Shaping a minibinder for a DUF3606 protein

The target is a DUF3606 domain-containing protein from Methylobacteriaceae: MADERSGVDGDPGGDPTAVVMREPRDRAYWARRFEVPVEQVQAAVEAVGPDPAQVAAHLGKPWPYEASGIV

The starting design is a minibinder of 94 residues: SNSSSAAAALAGFDVEKAVATLRKALKEYGVEESIIDDAVKSLRKVKSPILKVRFKTKKGTHTEDVNIKGRSPYSVAYDIALYVFDALEAEAAQ

Backbone model:
């Protein structure tokens, strides 16, 4: 009960483990992360499920999608 | 603006696409129209690679700087939307 989130948040510096699109905040987060319209992320999740690596692959992007080291 | 470095940085930034994206994201969340209008107005006033977003809620005025240089209109719009969501959720919690 000490953590504010029970299923998603274990590491504030790490990436979420699933592409959750249920709430508008979640949709905005992933659309920002992948730098595409929400509709493209939604279509990717529908096509391949919520695994971030599979969603990224569907969008033609590496995973982790890194601003940090890979352009 | 013109042929200055600020104008060159803004030349590739599609303000209208960012505005449309931002409105849609904020409406989906249920943000009040006055707040949406504030955020959109800030975005349309961009004149440098640092965009100053300002909006007013029942608890006060929020201001945030957003770097738009080299970013897609989607990335910028959703970054602004997330800032608005965070501010509203924080106000609701306190």
């Amino acid at each position: 009960m000490a953590d504010e989130r029970s299923g998603v948040d274990g590491d504030p510096g790490g990436d979420p483990t699933a592409v959750v699109m249920r709430e508008p905040r979640d949709r905005a987060y992933w659309a920002r992360r992948f730098e595409v319209p929400v509709e493209q992320v939604q279509a990717a999740v529908e096509a391949v499920g919520p695994d971030p690596a599979q969603v990224a692959a569907h969008l033609g992007k590496p995973w982790p999608y890194e601003a940090s080291g890979i352009v | 603006s013109n042929s200055s470095s600020a104008a060159a940085a803004l030349a590739g930034f599609d303000v209208e696409k960012a505005v449309a994206t931002l409105r849609k994201a904020l409406k989906e969340y249920g943000v009040e129209e006055s707040i949406i209008d504030d955020a959109v107005k800030s975005l349309r006033k961009v004149k440098s690679p640092i965009l100053k977003v300002r909006f007013k809620t029942k608890k006060g005025t929020h201001t945030e700087d957003v770097n738009i240089k080299g970013r897609s209109p989607y990335s910028v719009a959703y970054d602004i939307a997330l800032y608005v969501f965070d501010a509203l959720e924080a106000e609701a919690a306190q």

The site spans target residues P24 to E39 and is mostly helical. It offers nonpolar surface at P24, A28, Y29, A31, V36, P37 and V38, positive charges at R25, R27 and R32, and negative charges at E35 and E39. The binder meets it with helix 4, from Y74 to D86, and with K24, E28 and Y29 of helix 2. All structures and outcomes here are computed, and none is confirmed by experiment. Substitutions are always in the binder, and each round is compared with the current lead, the best design so far.

Round 1. What follows from K24L and L82G? Binder K24 forms a salt bridge with target E39, and L82 rests against target R25, A28, Y29 and R32.

Prediction: Computed binding goes down sharply, and no reliable pose emerges. A lost charge pair, lost packing and glycine's tendency to loosen helices could all contribute.

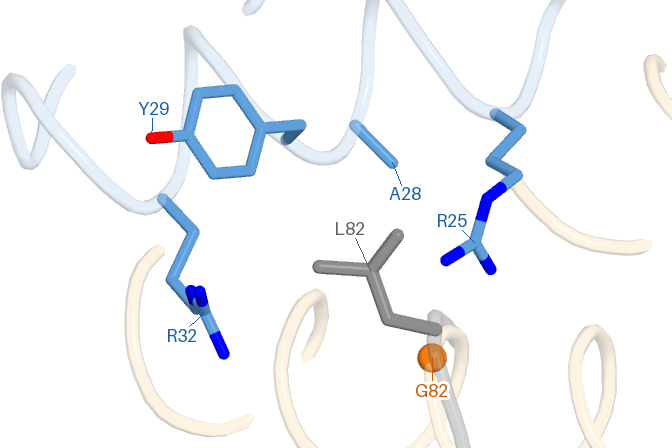
L82G is overlaid on the earlier pose, with the old side chain gray, the new residue orange and target R25, A28, Y29 and R32 blue. These views use one predicted model apiece and draw its polar contacts as dashes; the text counts only contacts that most of the models share.

Round 2. How do Y74W and D86Y fare? On helix 4, Y74 touches target V36 and P37, while D86 pairs with target R25.

Prediction: Predicted affinity falls steeply, leaving the binder's placement uncertain. Tyrosine cannot replace the charge facing R25, and tryptophan may crowd the target's loop, but their effects cannot be separated.

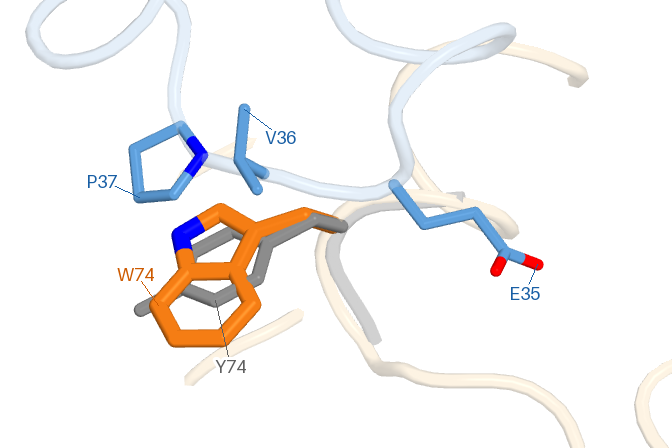
Y74W is overlaid on the earlier pose beside target E35, V36 and P37.

Round 3. What does L82K do alone? The leucine lies among target R25, A28, Y29 and R32.

Prediction: It is computed to be highly unfavorable, with no dependable pose. Lysine probably suits this spot poorly because it brings positive charge to a nonpolar patch between two arginines.

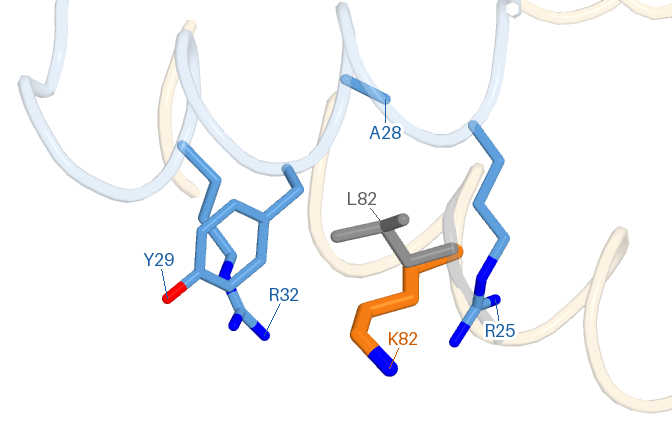
L82K is overlaid on the earlier pose beside target R25, A28, Y29 and R32.

Round 4. What about Y78F? This helix 4 tyrosine touches target A28, A31, R32, P37 and V38, and hydrogen bonds to the V38 backbone.

Prediction: The substitution is predicted to impair binding severely, and the pose becomes uncertain. Phenylalanine lacks only the hydroxyl, which suggests that a polar tip matters when a ring occupies this position.

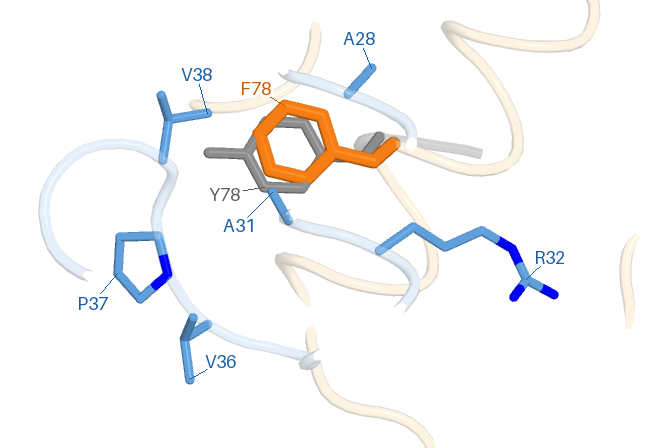
Y78F is shown with target A28, A31, R32, P37 and V38.

Round 5. What comes of Y29M, G60R, E64K and S75A together? Binder Y29 touches target P24, and S75 on helix 4 touches target E35. Binder G60, in a loop, and E64, on strand 2, have no lasting target contact.

Prediction: Predicted affinity rises, and all four enter the current lead. M29 and A75 keep the same partners, while R60 and K64 make no steady contact. The contacts do not explain the gain or single out its source.

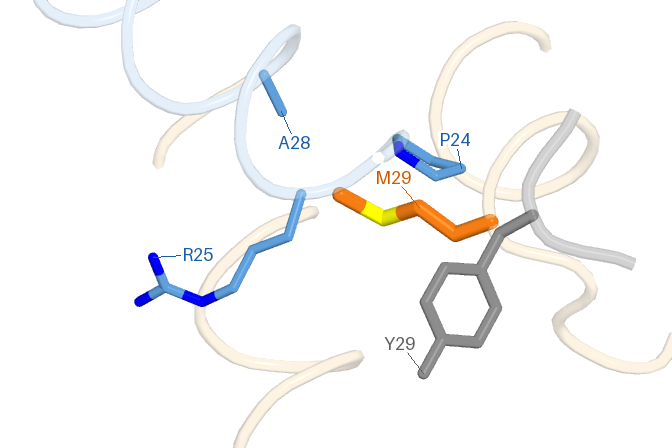
Y29M is shown with target P24, R25 and A28.

Round 6. How does L82I compare? Leucine here contacts target R25, A28, Y29 and R32.

Prediction: It is predicted to improve binding and is carried forward. Isoleucine keeps all those partners except R25, against which binder D86 now packs. Branching nearer the backbone may fit the patch better while preserving nonpolar bulk.

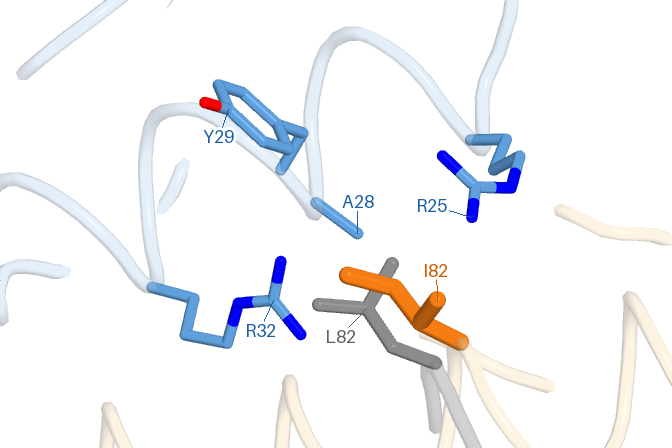
L82I is shown with target R25, A28, Y29 and R32.

Round 7. What happens with K17I and A75W? K17, on helix 2, has no steady target contact, and A75 touches target E35.

Prediction: Computed binding goes up, and both join the current lead. W75 reaches target R32 as well as E35, while I17 gains no steady partner. The broad indole ring plausibly covers the aliphatic parts of both side chains, although its effect is not isolated.

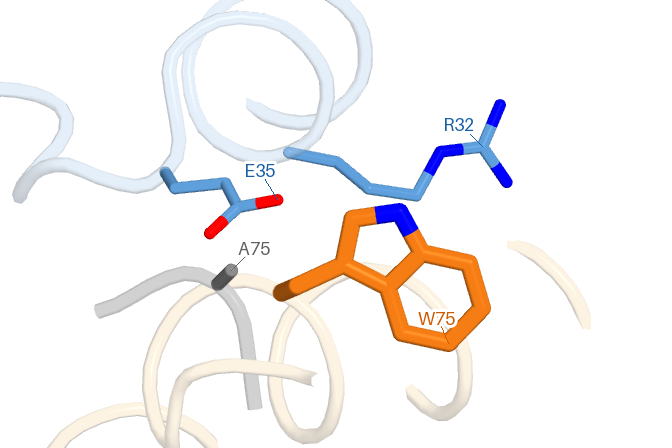
A75W is shown with target R32 and E35.

Round 8. What is the effect of K24E, M29W, W75D and I82L? In the current lead, K24 pairs with target E39, M29 touches target P24, W75 covers target R32 and E35, and I82 meets target A28 and R32.

Prediction: The set is predicted to be very harmful, and no trustworthy pose results. New carboxylates near target E39 and E35 may be repelled, though any of the four substitutions could contribute.

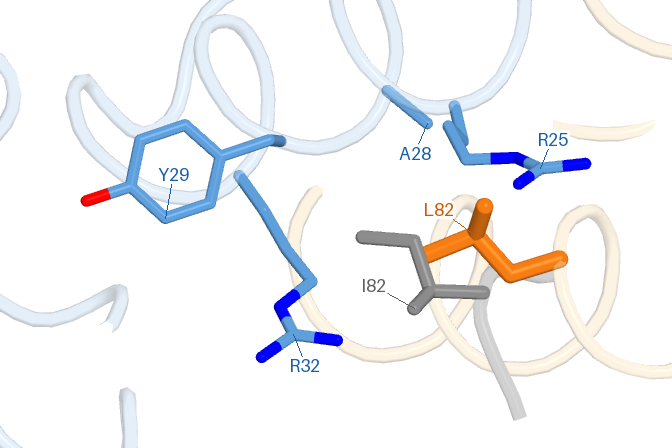
I82L is shown with target R25, A28, Y29 and R32.

Round 9. What does I82S do? The isoleucine sits against target A28 and R32.

Prediction: Predicted affinity falls a long way. Serine only grazes A28. Binder F85 gains contact with target P24 and binder E89 pairs with target R25, but these apparently cannot make up for the lost nonpolar packing.

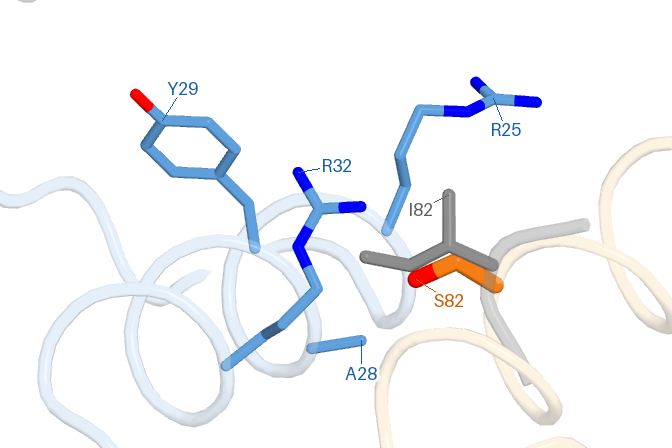
I82S is shown with target R25, A28, Y29 and R32.

Round 10. How do M29Y and I82V fare? M29 touches target P24, and I82 touches target A28 and R32.

Prediction: The pair is computed to be unfavorable. The restored tyrosine still meets P24, as binder F85 now does, but valine reaches only A28. It may be one carbon too small, though the tyrosine could share responsibility.

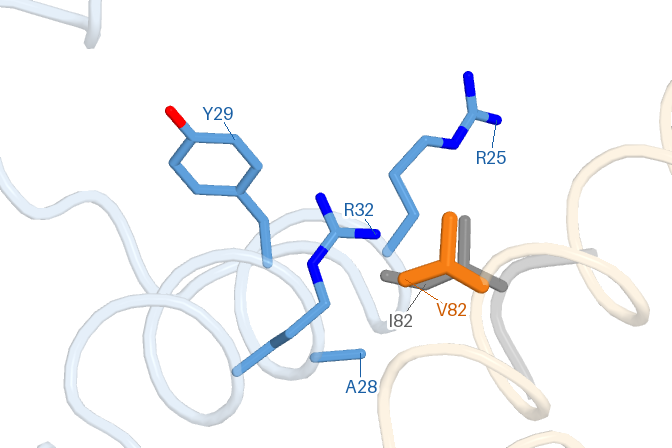
I82V is shown with target R25, A28, Y29 and R32.

Round 11. What follows from Y78E? The tyrosine spans target A28, A31, R32, P37 and V38, with its hydrogen bond to the V38 backbone.

Prediction: It is predicted to be harmless, with binding about level, and the current lead stays. Glutamate keeps A28, A31 and R32 but loses P37, V38 and the hydrogen bond, so that bond is not indispensable. A new salt bridge from binder R71 to target E35, and negative charge near target R32, may compensate.

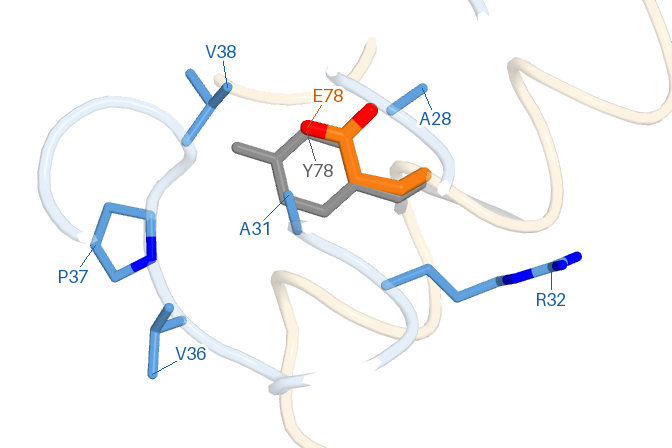
Y78E is shown with target A28, A31, R32, P37 and V38.

Round 12. What about W75D with I82L? W75 lies on target R32 and E35, and I82 on target A28 and R32.

Prediction: Computed binding goes down markedly. D75 forms a salt bridge with R32 but also sits against the negative E35. L82 touches target R25 and A28, and binder R71 comes near the positive R32. Repulsion, the missing ring and the return to leucine probably outweigh the new bridge.

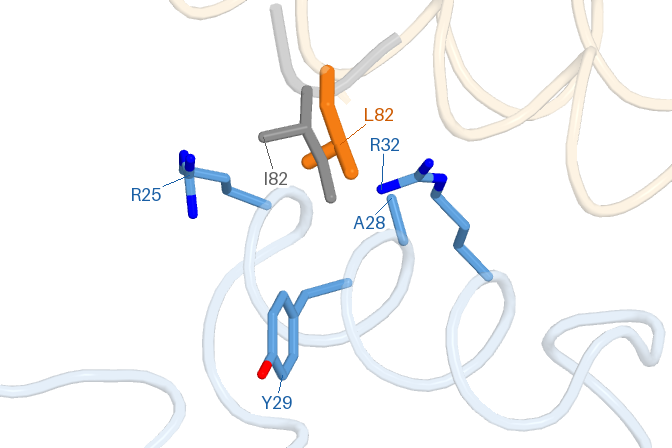
I82L is shown with target R25, A28, Y29 and R32.

Round 13. What comes of M29I and S72H? M29 contacts target P24, and S72, in a binder loop, contacts target E35.

Prediction: Together they are predicted to impair binding. H72 keeps E35 and adds a backbone hydrogen bond to target S68, while I29 scarcely reaches P24. Isoleucine's shorter reach may be the cost, but neither substitution is tested alone.

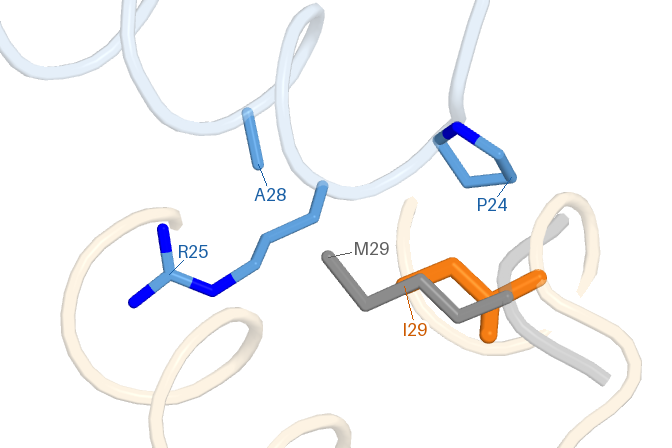
M29I is shown with target P24, R25 and A28.

Round 14. How do K24H and Y78L compare? K24 pairs with target E39, and Y78 lies between the target's helix and its P37 and V38.

Prediction: Predicted affinity falls sharply, with no reliable pose. Histidine is mostly uncharged, and leucine has neither tyrosine's length nor a polar tip, so both contacts may suffer.

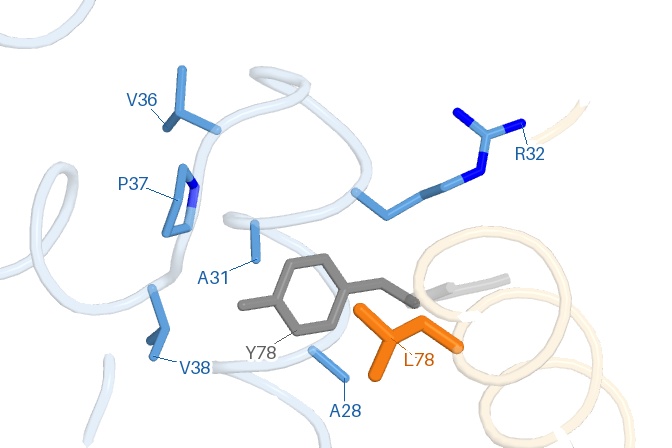
Y78L is shown with target A28, A31, R32, P37 and V38.

Round 15. What happens with E28I, M29G, Y74S and Y78R? Binder E28, initially paired with target R27, now lies near target E39. M29 touches target P24, Y74 covers target E35 to P37, and Y78 reaches from target A28 to V38.

Prediction: The combination is computed to be strongly unfavorable, and the binder cannot be placed with confidence. Any relief of repulsion at E39 is probably overwhelmed by lost packing and a positive charge near target R32.

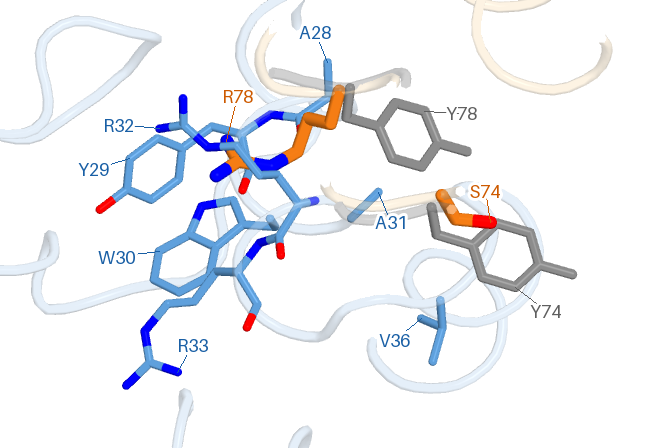
Y78R and Y74S are overlaid on the earlier pose beside target A28 to R33 and V36.

Round 16. What do K69N and Y78R do? K69, in a binder loop, has no steady partner, while Y78 contacts target A28, A31, R32, P37 and V38.

Prediction: Computed binding drops steeply, and the pose is uncertain. The arginine is the likelier cause, since it replaces an interface ring and would face the like charge of R32.

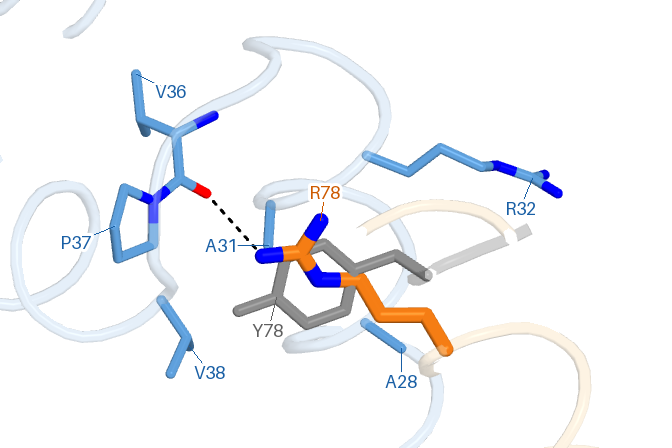
Y78R is shown with target A28, A31, R32, P37 and V38.

Round 17. What is the effect of K24Y, E28Q, D79Q and I82M? Binder K24 pairs with target E39, with binder E28 nearby. On helix 4, D79 forms a salt bridge with target R32, and I82 touches target A28 and R32.

Prediction: These are predicted to impair binding greatly, leaving no dependable pose. Removing the charges from two salt bridges is a plausible reason, and methionine's own effect remains unknown.

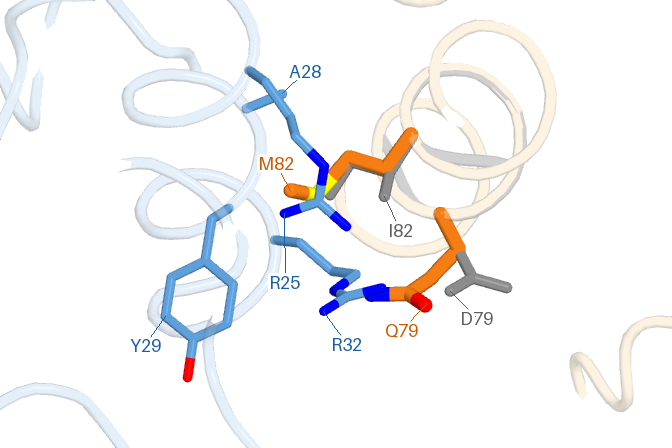
I82M and D79Q are overlaid on the earlier pose beside target R25, A28, Y29 and R32.

Round 18. How do Y74S, Y78Q, F85L and D86S fare? Y74 covers target E35 to P37, and Y78 reaches from target A28 to V38. Further along helix 4, F85 and D86 touch target R25, the aspartate through a salt bridge.

Prediction: Predicted affinity falls far, with no reliable placement. Losing three rings and a charge probably strips too much from the helix's binding face.

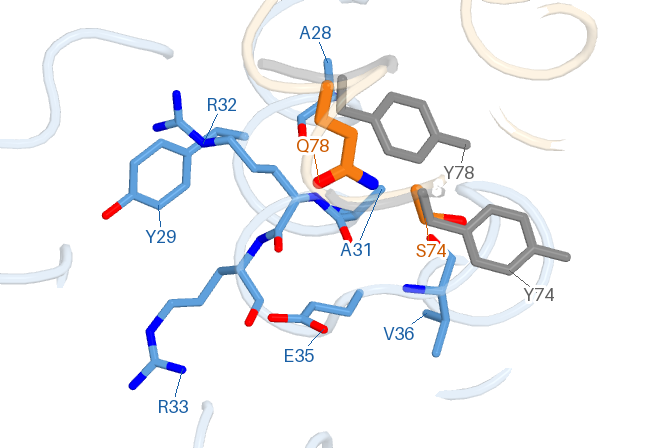
Y78Q and Y74S are overlaid on the earlier pose beside target A28, A31, R32, E35 and V36.

The best design is the one from round 7, which carries K17I, Y29M, G60R, E64K, S75W and L82I. It has a confidently modelled interface and is predicted to bind far better than the start.

Its sequence is: SNSSSAAAALAGFDVEIAVATLRKALKEMGVEESIIDDAVKSLRKVKSPILKVRFKTKKRTHTKDVNIKGRSPYWVAYDIAIYVFDALEAEAAQ

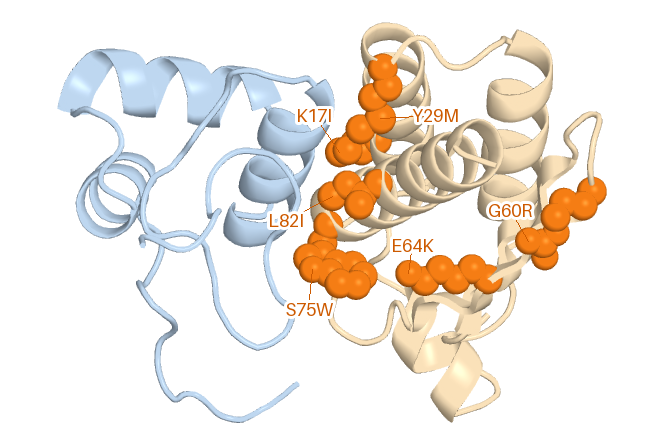
The final complex shows the target in pale blue and the binder in pale orange, with side chains that differ from the start as orange spheres.

The predictions favor a binder whose helix 4 carries the interface. Position 82 does best with isoleucine against target A28 and R32. Leucine does less well, and serine and lysine do much worse. Position 78 favors tyrosine, with glutamate about equal, whereas phenylalanine and every combination containing leucine, arginine or glutamine there fare badly. Tryptophan at 75, over target R32 and E35, and methionine at 29, on target P24, also appear favored, though only grouped substitutions support this.

With the same caution, the predictions favor keeping the rings of binder Y74 and F85 and three salt bridges: K24 to target E39, D79 to target R32 and D86 to target R25. They argue against shrinking the packing side chains, placing positive charge at 78 or 82 near the target's arginines, and placing negative charge at 24 or 75 beside its glutamates.